User: What kind of surface does the binder cover? The target is a regulatory protein from Pseudomonadota, and the binder is a nanobody.

Target sequence: MRYSPEALMAFVETVSCGSFSAAARRLRKSQSTISTAIAHLEADLGFSLFDRSSRQPVLTEEGKRVLSYVQAILSASDRLDEVALTLSGETEARLTFVLSDTLHPDSLEELMVAV

Starting nanobody: QVQLQESGGGLVMTGGSLRLSCAVSGRTFIIFGMAWFRQAPGKEREFVSGMLFRNGDSYSADSVKDRFTISRDKTKNTVYLQMNSLKPEDTAVYYCAASNEVYDTVEEFVKNVRYWGQGTQVTVSS

The two are predicted to dock like this:
């Protein structure tokens, strides 16, 4: 993937906060880190996401058009994390259940059929 | 996936104040605007107040504009509705609503809210 997850998050959070400084505080980064990450993303995309001619960053028309795609990438990443946590938890729960049922062999066999 | 959780509702006397909060949860949920709606028994849900996050534009319904203020902490996923000078006609279930899309006006945003909280009851007694 050409685009760093950090830069994508910096972009979306800046739109949501309305300023680089507020996004930096929310992401626990310096403002220069946020601004640099976004500038790198703009270079990779080949167009500006923010107009910096005023004190507050103004989302460009190109930025509006790509925003939904960036959100989709970030959402998919978070869903992967959720699934990974579920699968790790299921593995531990399955092991715990098998160990707790060792005193009753017939119950273990019935459980194996149900699973 | 996306959860909005209202809080701060309750029973209050006429002339009193309440502050509602709406917390946004879920790591996949980034919002760009938030609105409050309310619904009294037997009535349609109505717009109360809304805000676009990117530029701070806000708008409130005429019936509440002098008494209710929408606000947020730019660094948190929490939005507030300060309700002052409450009247019995303000009795309703209050809902927060949000969108993960960017709009140019509060009017456009309000027509396109996509996510709803479960509501919090506000009761104003005389």
């Amino acid at each position: 993937m050409r685009y760093s997850p950090e830069a994508l998050m910096a972009f979306v959070e800046t739109v949501s906060c309305g300023s680089f400084s507020a996004a930096a505080r929310r992401l626990r980064k310096s403002q220069s880190t946020i601004s640099t990450a976004i500038a790198h993303l703009e270079a990779d995309l080949g167009f500006s996401l923010f107009d910096r001619s005023s004190r507050q960053p103004v989302l460009t028309e190109e930025g509006k058009r790509v925003l939904s795609y960036v959100q989709a990438i970030l959402s998919a990443s978070d869903r992967l994390d959720e699934v990974a946590l579920t699968l790790s938890g299921e593995t531990e729960a399955r092991l715990t259940f098998v160990l707790s049922d060792t005193l009753h062999p017939d119950s273990l066999e019935e459980l194996m059929v149900a699973v | 996936q996306v959860q909005l959780q209202e809080s701060g509702g309750g029973l209050v006397m006429t002339g009193g104040s309440l502050r509602l909060s709406c917390a946004v949860s879920g790591r996949t949920f980034i919002i760009f605007g938030m609105a409050w709606f309310r619904q009294a028994p037997g009535k349609e849900r109505e717009f109360v107040s809304g805000m676009l996050f990117r530029n701070g534009d806000s708008y409130s319904a005429d019936s509440v504009k002098d008494r209710f203020t929408i606000s947020r902490d730019k660094t948190k996923n929490t939005v507030y509705l300060q309700m002052n000078s409450l009247k019995p006609e303000d009795t309703a279930v209050y809902y927060c609503a949000a969108s993960n899309e960017v709009y140019d006006t509060v009017e456009e945003f309000v027509k396109n809210v996509r996510y709803w909280g479960q509501g919090t009851q506000v009761t104003v007694s005389s």

Model: The site is mostly helical, with short stretches of loop, and mixes nonpolar, polar and charged side chains. The structures and binding effects here may be plausible, but all are computed and none is measured. Numbering is sequential along each chain, not by an antibody scheme, and each variant is compared with its parent, the best design so far.

User: The starting nanobody has no reliable placement on the target, so its contacts are unknown. Would it bind better or worse after F53->T and R54->D in CDR2?

Model: Worse, according to the prediction. The variant cannot be placed reliably either, so no contacts explain the result. The starting design remains the parent.

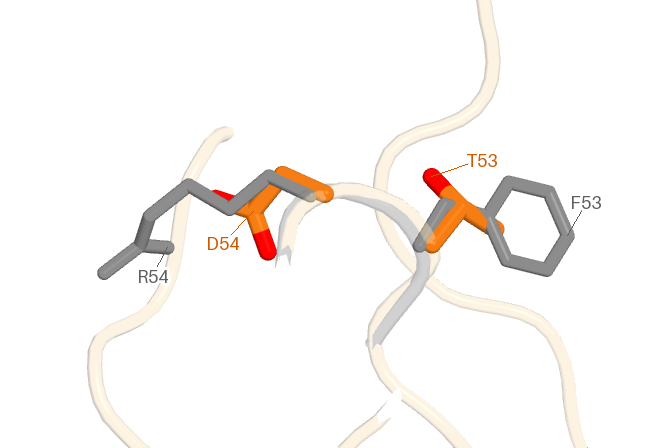
Binder substitutions F53->T and R54->D, with the old binder laid onto the new pose, old side chains gray and new ones orange; target residues, blue in close-ups, are too distant to draw. Only one of the repeated predictions is pictured each time, with dashes for its possible hydrogen bonds; only those that persist from model to model count as bonds in the text.

User: Is F53->E alone, at that same unplaced position, likely to harm binding?

Model: Yes, it is predicted to be harmful. There is still no dependable pose to suggest why, and F53 stays.

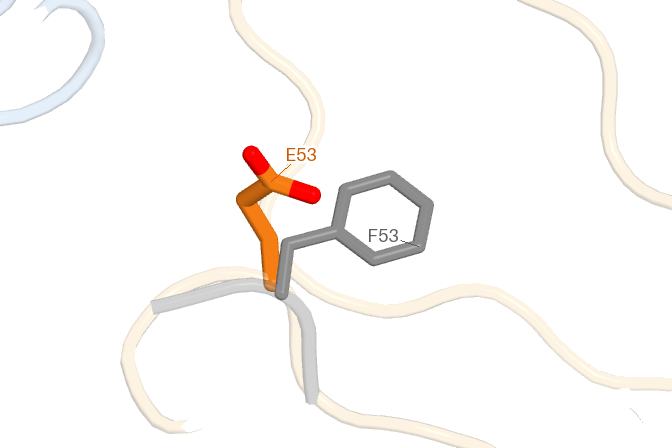
F53->E, with the old binder laid onto the new pose and no target residue near enough to draw.

User: T28 and I30 in CDR1 also have no assignable contacts. Claim: the variant with T28->R and I30->W is a better binder than the parent. Agree or disagree?

Model: Agree, it is predicted to bind far better, and it takes up a defined pose. Binder W30 lies against target M9, V12, E13, S16, Q71 and L74 and hydrogen bonds to E13. Binder R28 rests on target M9, L74 and D78, with a salt bridge to D78 and a backbone hydrogen bond to S75. A broad ring beside a charge pair plausibly anchors the loop, though this variant cannot divide the credit. It becomes the parent.

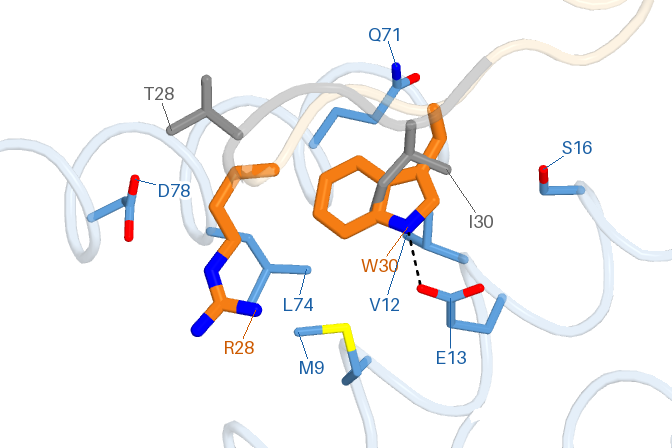
T28->R and I30->W among target M9, V12, E13, S16, Q71, L74 and D78.

User: Binder W30 covers that patch, while R54 sits near the like charge of target K64. Do W30->T and R54->Y together weaken or strengthen binding?

Model: They greatly weaken predicted binding. Binder T30 keeps a hydrogen bond to target E13 but lies against only V12, and binder R27 loses its contact and salt bridge with target D78. The new Y54 meets target V15 and K64. Threonine probably leaves too much of the patch uncovered, although the two effects are not separated. Neither substitution is kept.

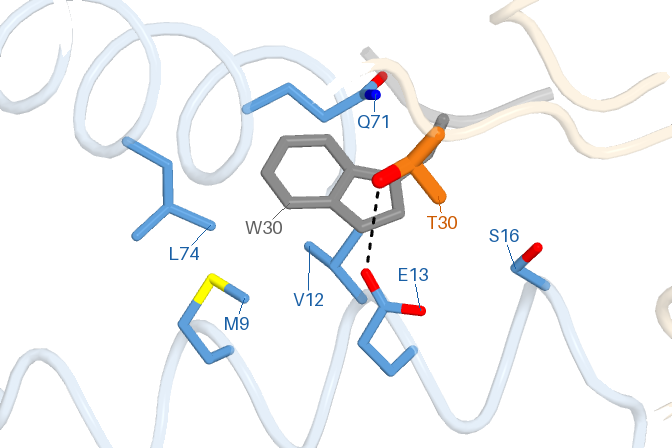
W30->T beside target M9, V12, E13, S16, Q71 and L74.

User: N100 in CDR3 makes a backbone hydrogen bond to target Q71. Where does the N100->I variant land relative to the parent?

Model: Above it in predicted binding. I100 only grazes target Q71, so its own contacts do not explain the gain. Binder R28 leaves target M9, gains a salt bridge to E82 and lies against R79 despite their like charges, while binder R27 stops resting on target D78. The benefit may be indirect, through a shift in how the loops sit. I100 is carried forward.

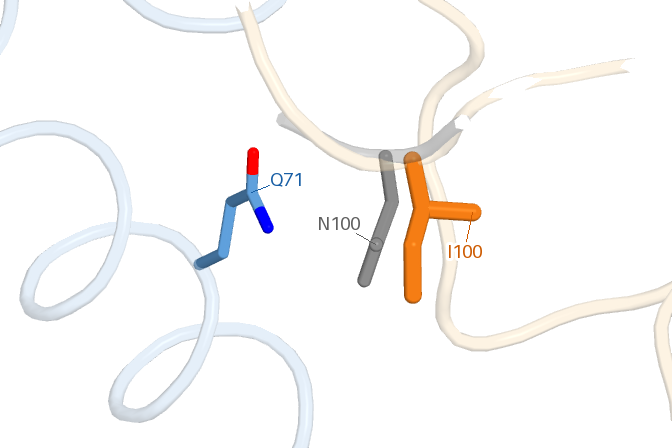
N100->I next to target Q71.

User: Binder R28 now pairs with target D78 and E82, touches R79 and makes a backbone hydrogen bond to S75. Binder I31 has a backbone hydrogen bond to target S16. Would binding be better or worse after R28->T and I31->V?

Model: Worse, the prediction suggests. T28 only brushes target S75 and D78, whereas V31 preserves the bond to target S16. The lost salt bridges are the likelier cause, since a short, neutral threonine cannot replace them. The parent stands.

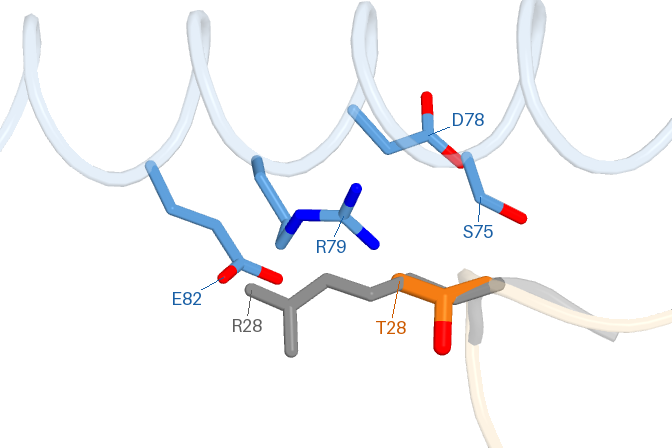
R28->T beside target S75, D78, R79 and E82.

User: Binder W30 contacts target M9, V12, S16, Q71 and L74 and bonds to E13, while E101 in CDR3 has no consistent partner. Are W30->T and E101->R likely to be harmful?

Model: Yes, they are expected to be very harmful. T30 touches target V12 and hydrogen bonds to E13, with a backbone bond to Q71, and R101 finds no lasting partner. Binder R28 loses its hold on target D78. Binder F29, F32 and N77 gain contacts with target S75, V12 and R26 respectively, apparently too little to make up for the missing ring. Both substitutions are dropped.

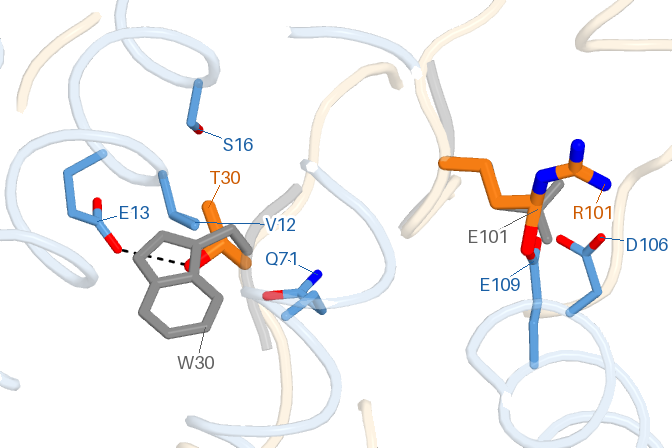
W30->T and E101->R, with the old binder laid onto the new pose, showing target V12, E13, S16, Q71, D106 and E109.

User: F32 in CDR1 nestles against target V15, S16, L67 and Q71. Claim: the F32->Y variant binds better than the parent. Agree or disagree?

Model: Disagree; its modelled binding is far worse, and the nanobody no longer has a trustworthy pose. Tyrosine adds only a hydroxyl, which suggests that this partly nonpolar spot lacks either room or a hydrogen bond partner for it. F32 stays.

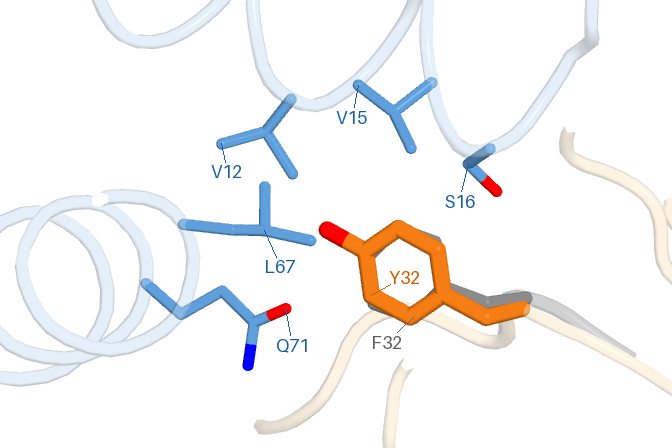
F32->Y, with the variant laid onto the parent's pose beside target V12, V15, S16, L67 and Q71.

User: Binder W30 still spans the patch around target M9, V12 and L74, and binder I100 grazes target Q71. Do W30->Y and I100->H weaken or strengthen binding?

Model: They weaken computed binding sharply. Y30 touches target V12 and E13 and keeps the hydrogen bond to E13, but misses M9, S16, Q71 and L74. H100 merely skims target Q71. Binder R28 lets go of target R79 and E82, while binder F32 picks up target V12. A single ring seems too small for this patch, though histidine may share the blame. Neither is retained.

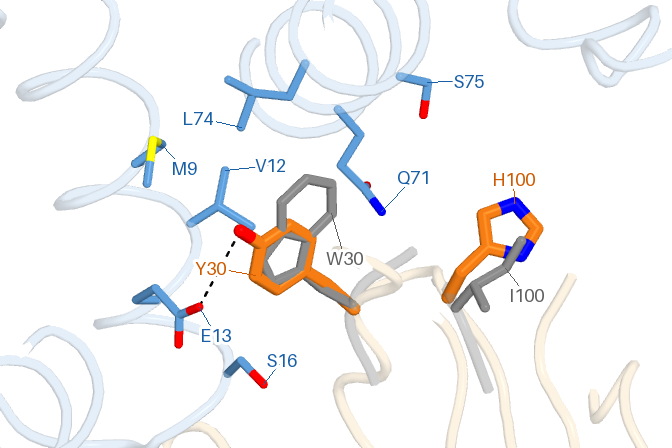
W30->Y and I100->H with target M9, V12, E13, S16, Q71, L74 and S75.

User: R27 in CDR1 forms a salt bridge with target D78, and binder R54 touches target L59 near K64. Where does the variant with R27->K and R54->D land relative to the parent?

Model: Far below it in the prediction, and the pose becomes uncertain. Simple charge matching would suggest otherwise, because lysine stays positive and aspartate could attract target K64. Arginine's reach may matter at 27, or aspartate may suit nonpolar target L59 poorly, but no contacts are available to decide. The parent is unchanged.

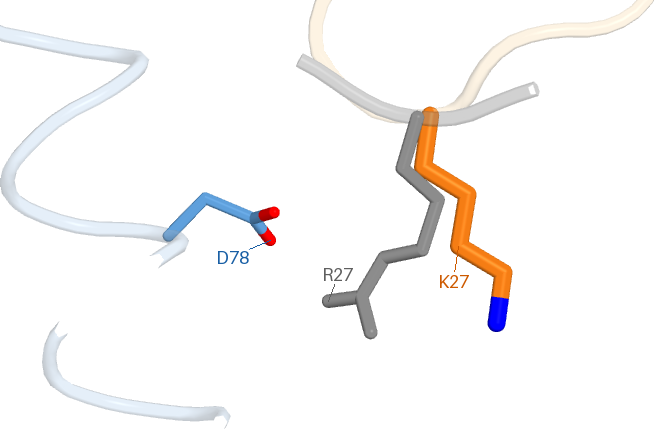
R27->K, with the variant laid onto the parent's pose beside target D78.

User: Binder R28 bridges to target D78 and E82, alongside S75 and R79. Would binding be better or worse after R28->I alone?

Model: Worse, as modelled. I28 rests on target S75 and D78 but cannot form salt bridges. Together with the threonine variant, this suggests that the acidic stretch favors a long, positive side chain. R28 remains.

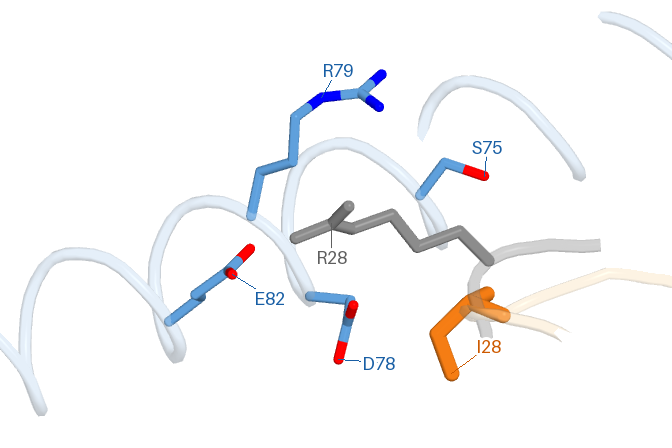
R28->I near target S75, D78, R79 and E82.

User: Binder F32 still sits among target V15, S16, L67 and Q71. Is F32->W likely to harm binding?

Model: Yes, the predicted harm is large, and no reliable pose emerges. Tryptophan and tyrosine both add bulk and a polar group, so the site plausibly fits phenylalanine with little to spare. The parent keeps F32.

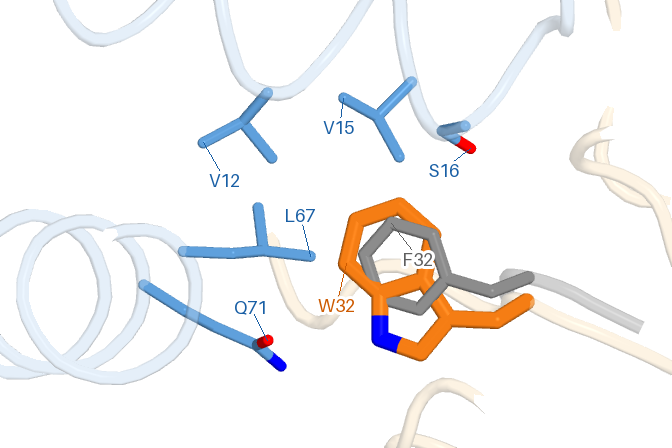
F32->W among target V12, V15, S16, L67 and Q71.

User: Binder F53 now lightly brushes target V15, S16, C17 and G18. Claim: the F53->T variant binds better than the parent. Agree or disagree?

Model: Disagree; it is expected to bind worse. T53 hydrogen bonds to the backbone of target S16, binder W30 and R54 gain contact with target E13 and V15 respectively, and binder R28 moves off target R79. These contacts do not clearly explain the loss, though a new hydrogen bond need not repay the cost of displacing water. F53 stays.

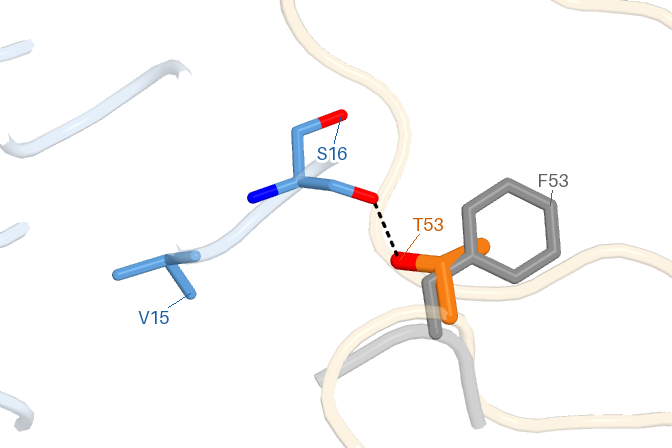
F53->T beside target V15 and S16.

User: Binder R54 lies on target L59 close to the positive K64, and V102 in CDR3 touches target L67. Do R54->Y and V102->F weaken or strengthen binding?

Model: They strengthen predicted binding. Both rings settle against target V15, L59 and K64, and F102 also keeps L67. Binder D104 now rests on target K64, and binder R28 leans on target E82 while losing its salt bridge to D78. Covering nonpolar surface and removing a repulsion from K64 probably both help, but neither substitution is isolated. This variant becomes the parent.

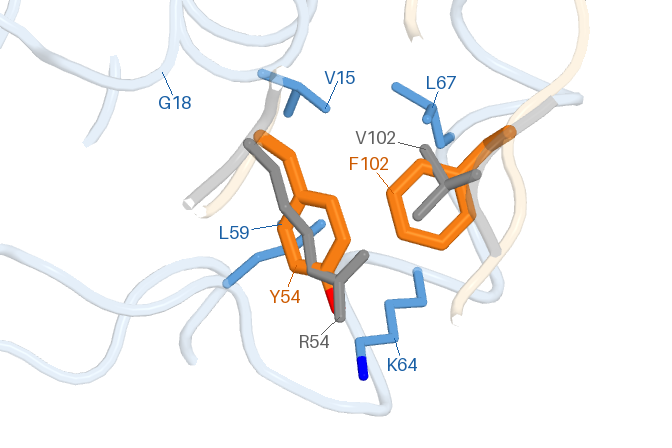
R54->Y and V102->F with target V15, G18, L59, K64 and L67.

User: Binder R27 now has no consistent partner, and binder Y54 contacts target V15, L59 and K64. Where does the variant with R27->Y and Y54->F land?

Model: Below the parent in computed binding. Y27 touches target E82, and F54 meets target V15, G18, F50, P57, V58 and L59 but leaves K64. Binder R28 trades target E82 for a salt bridge to D78, and binder D104 moves away from the like charge of target E61. Y27 may crowd R28 off E82, but the contacts leave the cause unclear. Both substitutions are dropped.

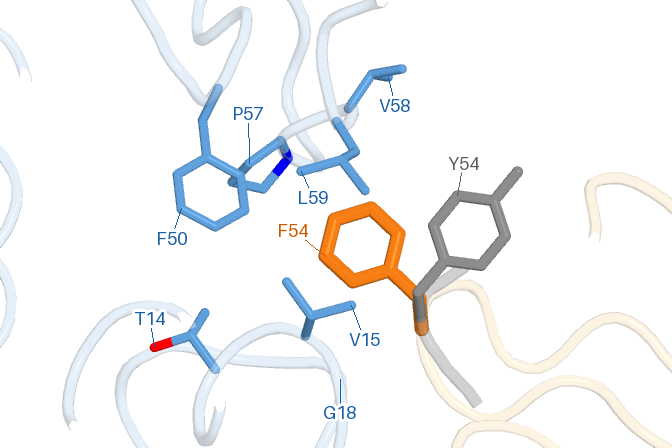
Y54->F among target T14, V15, G18, F50, P57, V58 and L59.

User: Which design is best overall?

Model: The one carrying T28->R, I30->W, R54->Y, N100->I and V102->F. It has a well-defined modelled interface and is predicted to bind far better than the start.

Final nanobody: QVQLQESGGGLVMTGGSLRLSCAVSGRRFWIFGMAWFRQAPGKEREFVSGMLFYNGDSYSADSVKDRFTISRDKTKNTVYLQMNSLKPEDTAVYYCAASIEFYDTVEEFVKNVRYWGQGTQVTVSS

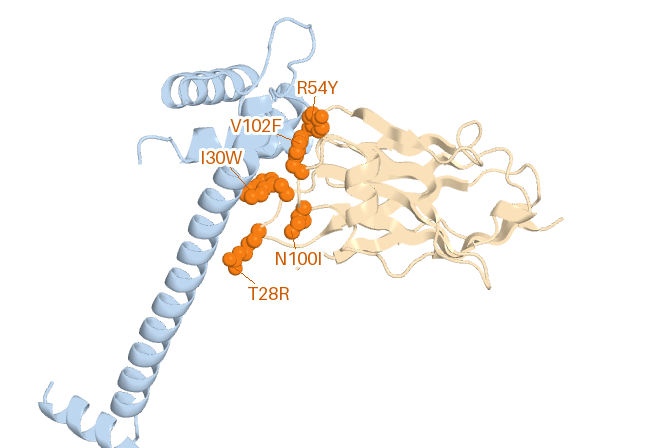
The whole final complex, with the target pale blue, the binder pale orange and side chains that differ from the start as orange spheres.

User: What does this target want from a binder?

Model: The predictions favor an anchor in CDR1: tryptophan at 30 to span target M9, V12 and L74 while bonding to E13, phenylalanine at 32 against target V15 and L67, and arginine at 28 to reach target D78 or E82. They also favor tyrosine at 54 paired with phenylalanine at 102 over target V15, L59 and K64, and isoleucine over asparagine at 100, for no evident contact reason.

Around this core, binder I31 makes a backbone hydrogen bond to target S16, and binder D104 pairs with target K64. The framework joins in, with binder R72 bonding to the backbone of target S16 and C17, and binder T75 and N77 to target R26.

The predictions argue against smaller residues at 30, larger or more polar rings at 32, short neutral residues at 28, and threonine or glutamate at 53. Aspartate at 54 is also suspect, although it appears only alongside other substitutions.